Mutational analysis of a nanobody against the terminase small subunit

The site on the terminase small subunit required a binder to cover exposed nonpolar side chains while accommodating the polar and acidic groups among them. Target residues Leu29, Pro37, Val40 and Ala41 offered hydrophobic surface on helices, beside a loop carrying Thr34, Pro35 and Asp36. All structures and binding effects described here were computed, and none was measured.

Target sequence: MPCNSEYMNPNAREIESKKVAGLIVYANLKLGETPDPEVVAISQTYYGAPQQCDYLTSILCSICRKMMDGERERVIYDAHDPKARELADWWERHQAHDKAREEQEAHSAQVKAMADAVGGVLSDDQKALLREAVKTGAL

Starting nanobody: EVQLVESGGGLVQAGGSLRLSCAASGSISSIVVAGWYRQAPGKQRVVVASISKTGRIFYSNSVKGRFTISRDNAKNTVYLQMNSLKPEDTAVYYCWLLGKTAGWYWGQGTQVTVSS

The predicted pose of the binder on its target:
Amino acid sequence: MPCNSEYMNPNAREIESKKVAGLIVYANLKLGETPDPEVVAISQTYYGAPQQCDYLTSILCSICRKMMDGERERVIYDAHDPKARELADWWERHQAHDKAREEQEAHSAQVKAMADAVGGVLSDDQKALLREAVKTGAL
Amino acid sequence: EVQLVESGGGLVQAGGSLRLSCAASGSISSIVVAGWYRQAPGKQRVVVASISKTGRIFYSNSVKGRFTISRDNAKNTVYLQMNSLKPEDTAVYYCWLLGKTAGWYWGQGTQVTVSS
């Protein structure tokens, strides 16, 4: 599930925000923490602010990472609690999205490092020929 | 086992005030967050206000500056002071509580009617 909800219709963004807010409240309580009253309100009512979806997603991601780092992953992976299963599904999709993004960024960084190294030894004419070869698919 | 009772609703002229109360009865260990929502006929339910046990408060923009939420932990009661009431505040007001063990509790609602 992409974290960016800007292209979703407002009703879909509202539904997603409510879902994520509910998972935040659940995780807060399992960690013995007091949920933010605005997040609790979003989880239970129509709030009318679909741009909150990305912000709420970042909060839930942070909580889940803290649980994994602190060896509290049983909160996420409690097969006997339907809410834990919902959180696990969300967390699995979020990690898959983050891994794909990290792999793309690492690949792009490798390409840039190679291009910089090659560009440091190529003349302007050689760089122009290489750019044309890439653009036309010869490389 | 836990029952929420709202009171304090009624009919009031625009510009007037009402105070809603929400009392919890039964066995509840502690109220972590409490709040109010309202629903007008044919409309979605919308947030009004909420308050945490640490004293953090949230108000919807439509009521900020006019309404005040508070809680009395000794009485397990949540209050909503509604001042400068407008006809658009007409709705059924529901309290809700979130308990420490992830227990949600909902009231039956109290009608607030603001005449112009």

Numbering is sequential along each chain. Mutations were made in the nanobody's binding loops (CDR1, CDR2 and CDR3), and each mutant was compared with the baseline, the best design up to that point.

Mutant 1. I51M, I57D and F58H altered CDR2, where Ile51 and Ile57 grazed target Pro37 and Phe58 lay against target Pro37, Glu38 and Tyr47. In this variant, the predicted interaction was greatly weakened. No reliable pose emerged, but a smaller, more polar ring at 58 may have covered the proline poorly.

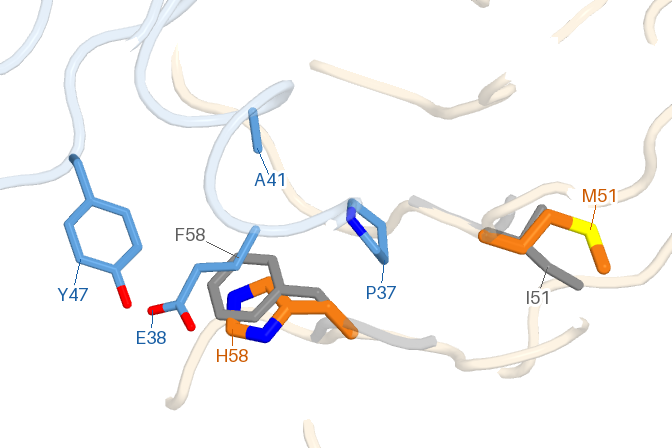
F58H and I51M overlaid on the baseline pose near target Pro37, Glu38, Ala41 and Tyr47, with old side chains gray, new ones orange and target residues blue. Each close-up shows one of several predicted models, with close polar atoms joined by dashes; the text follows the consensus of the predictions, so the two can differ.

Mutant 2. K53E and F58W (CDR2) were combined with L98N (CDR3). Lys53 had touched target Thr34, Phe58 the patch around target Pro37, and Leu98 target Leu29 and Val40. The likely result was a large loss in predicted affinity. The complex could not be modelled confidently, although an amide at 98 would plausibly suit those aliphatic partners badly.

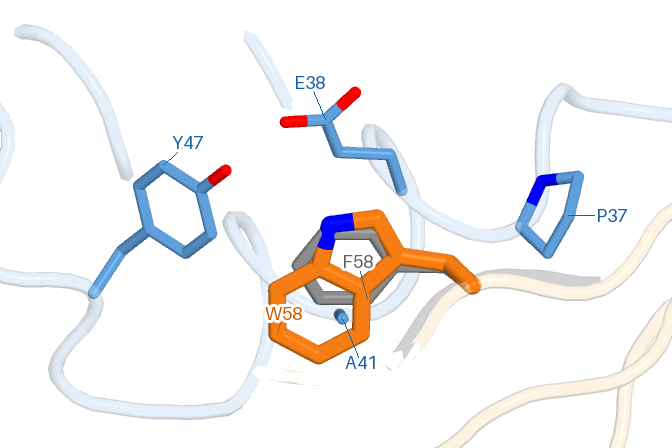
F58W overlaid on the baseline pose near target Pro37, Glu38, Ala41 and Tyr47.

Mutant 3. V32A (CDR1), R56K (CDR2) and K100Y (CDR3) came together. Val32 had rested on target Thr34 and Pro35, Arg56 had formed a salt bridge with target Asp36 and touched Pro37, and Lys100 had brushed target Leu29. Predicted binding afterwards was stronger, and this became the baseline. Tyr100 packed against and hydrogen-bonded to target Thr34, Lys56 kept the salt bridge, and Ala32 made only light contact. Binder Val33 gained target Pro35, while framework contacts with target Thr45 and Tyr46 were lost. A better hold on the target loop may explain the gain, though no mutation was isolated.

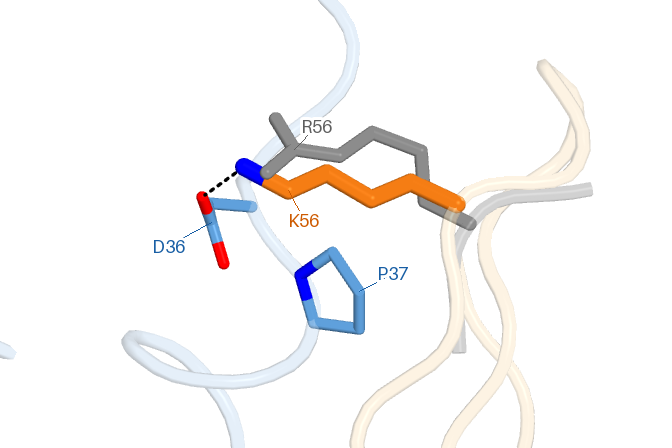
R56K beside target Asp36 and Pro37.

Mutant 4. F58Y was paired with G103R (CDR3). Phe58 had contacted target Pro37, Glu38, Ala41 and Tyr47, whereas Gly103 had no steady partner. In this variant, the predicted interaction was strengthened, and both mutations entered the baseline. Tyr58 kept all those contacts except Tyr47, Arg103 engaged nothing consistently, and framework Gln44 regained target Tyr46. These contacts did not clearly explain the gain.

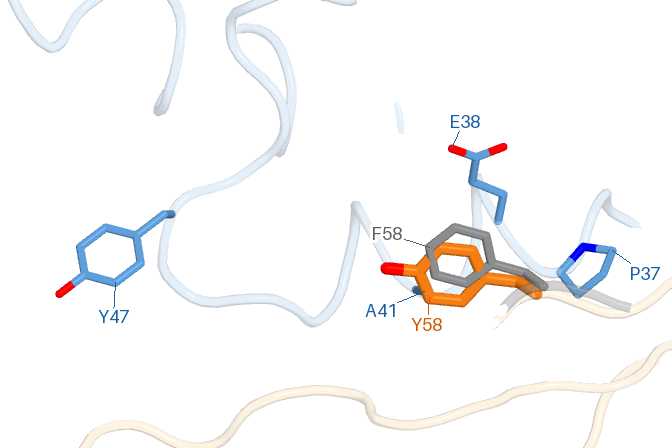
F58Y among target Pro37, Glu38, Ala41 and Tyr47.

Mutant 5. A32Y, Y58V and Y100M replaced an alanine that skimmed target Leu29, Thr34 and Pro35, the ring over target Pro37, and the hydrogen-bonding partner of target Thr34. The calculations pointed to a large loss in affinity. No dependable pose was found; removing both contacting tyrosines and crowding position 32 were possible causes.

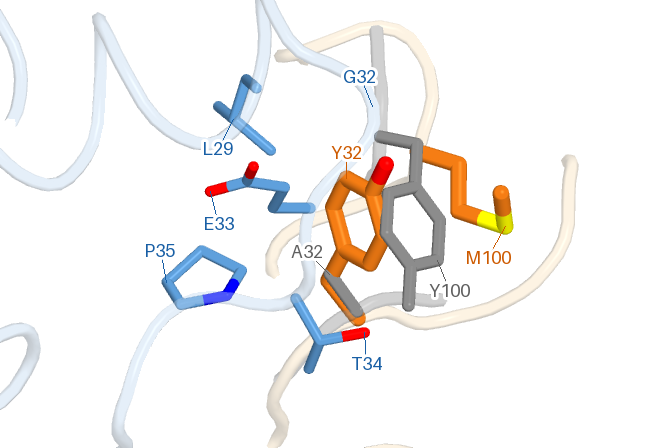
A32Y and Y100M near target Leu29, Thr34 and Pro35.

Mutant 6. V33W (CDR1) accompanied I51Y and T54H. Val33 had fitted against target Pro35, Pro37 and Val40, Ile51 had grazed Pro37, and Thr54 had touched target Thr34. Predicted binding afterwards was much weaker, with no credible pose. Three larger side chains may have exceeded the space available.

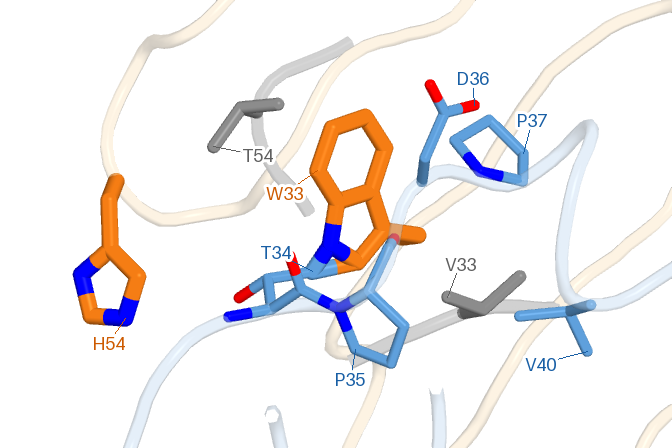
V33W and T54H near target Thr34, Pro35, Pro37 and Val40.

Mutant 7. S52G (CDR2) and Y100S shortened residues that had packed on target Pro37 and Thr34, respectively. In this variant, the predicted interaction was weakened. Gly52 made only slight contact with Pro37, Ser100 merely brushed target Leu29, and binder Thr54 also lost Thr34. Serine retained a hydroxyl but probably lacked tyrosine's reach, and the loss of packing at 52 may have contributed.

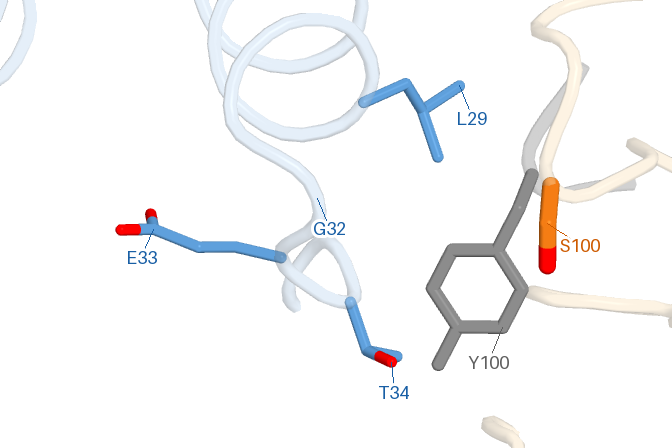
Y100S near target Leu29 and Thr34.

Mutant 8. S52Y, Y58H and Y100E changed two residues lying on target Pro37 and one bonded to target Thr34. A large loss in predicted affinity appeared likely. The binder could not be placed reliably, perhaps because position 52 was crowded or because glutamate was unwelcome near an acidic loop.

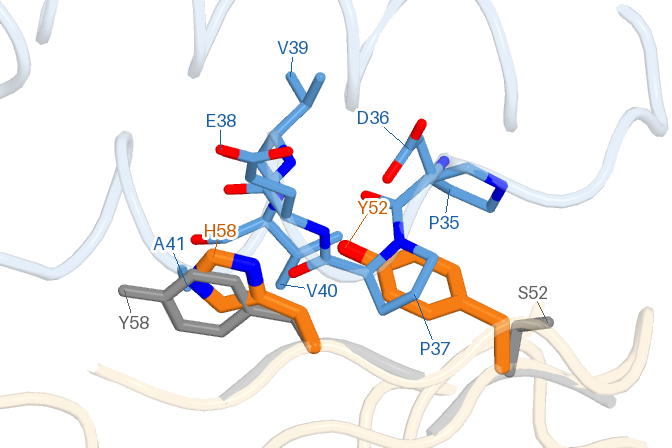
S52Y and Y58H overlaid on the baseline pose along target Pro35 to Ala41.

Mutant 9. I31V (CDR1) and I57T replaced one isoleucine with no steady target contact and another that grazed target Pro37. Predicted binding afterwards was about the same, and the baseline was retained. Contacts were unchanged, suggesting that both positions were peripheral.

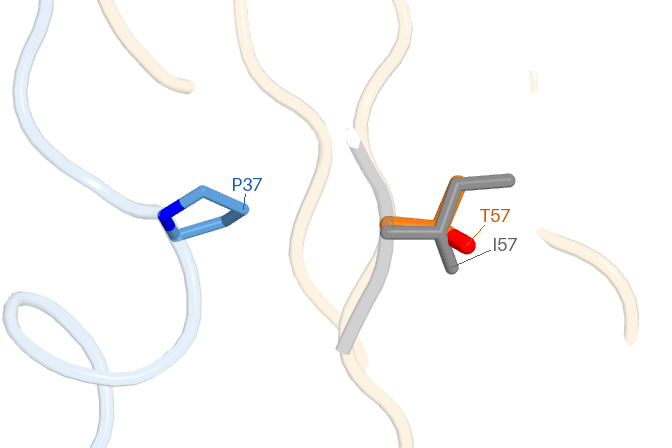
I57T near target Pro37.

Mutant 10. V33Y was combined with S50Y (CDR2) and G99L (CDR3). Val33 had touched target Pro35, Pro37 and Val40, Ser50 had hydrogen-bonded to the Pro37 backbone, and Gly99 had skimmed target Leu29. In this variant, the predicted interaction was greatly weakened, and no trustworthy pose remained. The added bulk probably obstructed a close approach to the target helix.

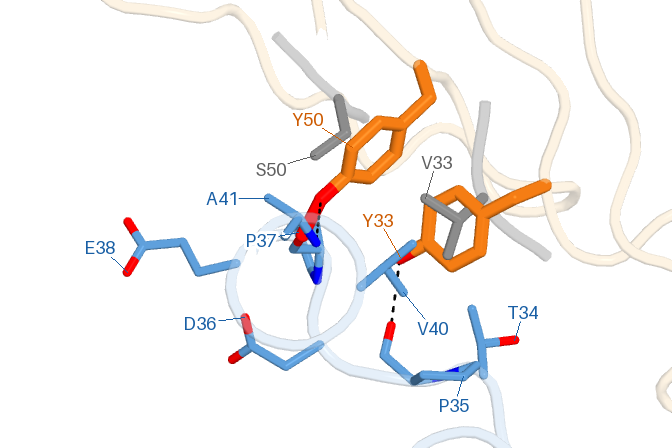
V33Y and S50Y near target Pro35, Pro37 and Val40.

Mutant 11. S52G, L98F and G99D altered the serine on target Pro37, the leucine on target Leu29 and Val40, and the glycine beside Leu29. The modelling indicated a large loss in affinity. Phe98 kept both partners and added target Val25, but Gly52 hardly reached Pro37 and Asp99 had no steady contact. Binder Ser50 gained packing on Pro37, while binder Val33, Val47 and Tyr58 lost target Pro35, Gln44 and Pro37, respectively. The extra contact at 98 apparently did not offset looser packing elsewhere.

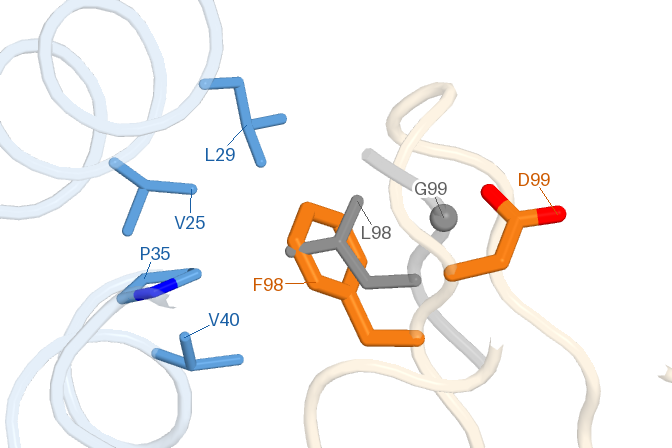
L98F and G99D near target Val25, Leu29, Pro35 and Val40.

Mutant 12. I51V and S52R changed neighbors that had, respectively, brushed and packed against target Pro37. Predicted binding afterwards was much weaker, without a convincing pose. Arginine was the more drastic substitution and may not have fitted against the proline, despite the acidic residues nearby.

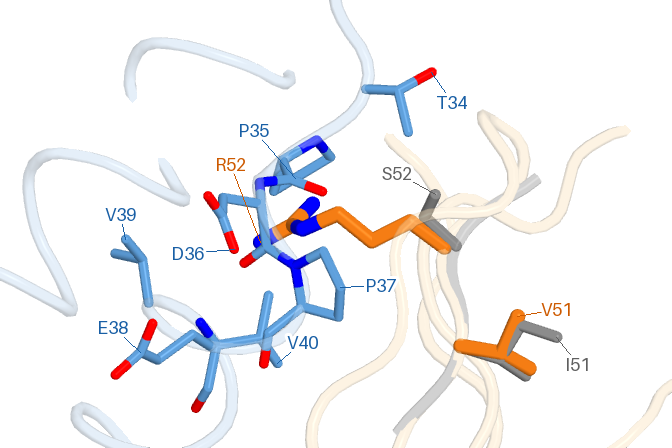
S52R and I51V overlaid on the baseline pose along target Thr34 to Val40.

Mutant 13. V33T and W104F (CDR3) replaced residues that both touched target Val40, with Val33 also covering target Pro35 and Pro37, and Trp104 target Gln44. In this variant, the predicted interaction was greatly weakened. No pose was well supported; a hydroxyl at 33 and a smaller ring at 104 may each have reduced hydrophobic coverage.

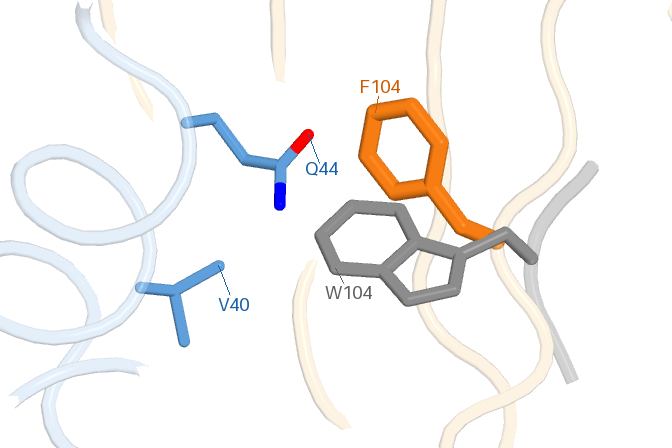
W104F overlaid on the baseline pose near target Val40 and Gln44.

Mutant 14. I57L and Y58R changed a marginal contact with target Pro37 and the ring spanning target Pro37, Glu38 and Ala41. The probable outcome was a large loss in predicted affinity, with no reliable pose. Because position 57 had tolerated threonine, loss of the ring was the likelier cause.

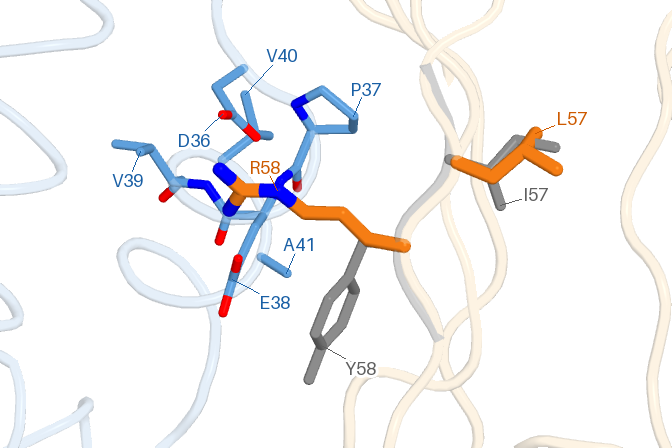
Y58R and I57L overlaid on the baseline pose along target Asp36 to Ala41.

Mutant 15. T54D, I57T and R103E replaced residues that had touched target Thr34, grazed target Pro37 and lacked a steady partner, respectively. Predicted binding afterwards was about the same, and the baseline stood. Asp54 lost Thr34, Thr57 still grazed Pro37, Glu103 remained unengaged, and framework Val47 gained target Thr45. Neither the contact at 54 nor the positive charge at 103 appeared essential.

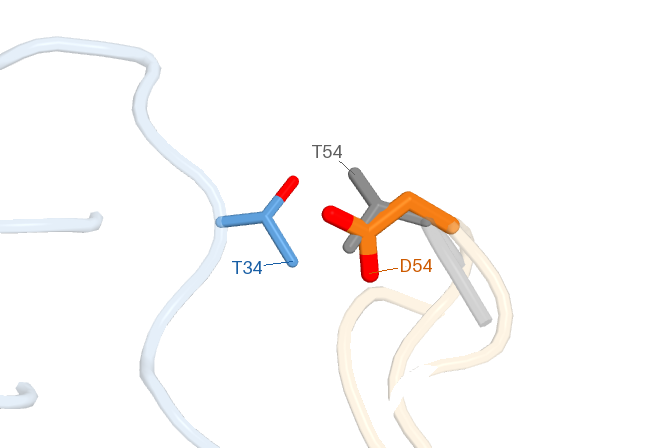
T54D near target Thr34.

Mutant 16. V33F, K56T and Y58N changed three residues around target Pro37, including the lysine paired with target Asp36. In this variant, the predicted interaction was greatly weakened, and the pose was unresolved. Crowding at 33, removal of the salt bridge and loss of the ring could all have contributed.

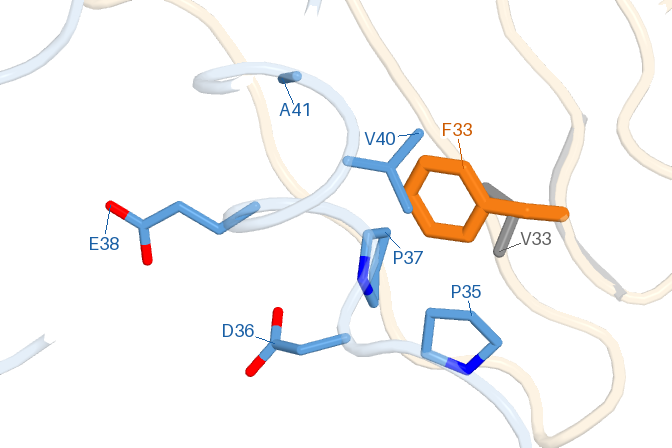
V33F overlaid on the baseline pose near target Pro35, Pro37 and Val40.

The best design was mutant 4, carrying V32A, R56K, F58Y, K100Y and G103R. Its predicted binding was far stronger than that of the starting nanobody, although the modelled interface was only moderately confident.

Final sequence: EVQLVESGGGLVQAGGSLRLSCAASGSISSIAVAGWYRQAPGKQRVVVASISKTGKIYYSNSVKGRFTISRDNAKNTVYLQMNSLKPEDTAVYYCWLLGYTARWYWGQGTQVTVSS

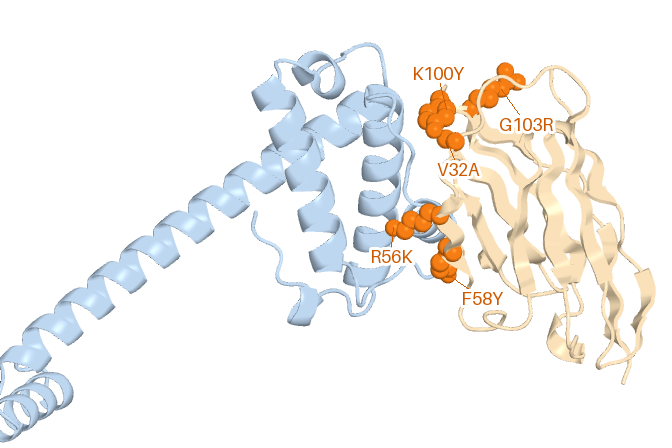
The final complex, with the target pale blue, the binder pale orange and side chains differing from the start shown as orange spheres.

The predictions favored close packing around target Pro37 and Val40. On the binder, this meant valine at 33, serines at 50 and 52, tyrosine or phenylalanine at 58, and hydrophobic Trp96, Leu98 and Trp104. They also favored a positive side chain at 56 for target Asp36 and tyrosine at 100 for target Thr34, while binder positions 31, 54, 57 and 103 tolerated some change. Mutations always came in groups, so individual preferences remained inferences. On that basis, the predictions favored avoiding bulk at 33, 50 and 52, glycine at 52, added polarity against target Val40, and any residue at 58 lacking a phenylalanine-like ring.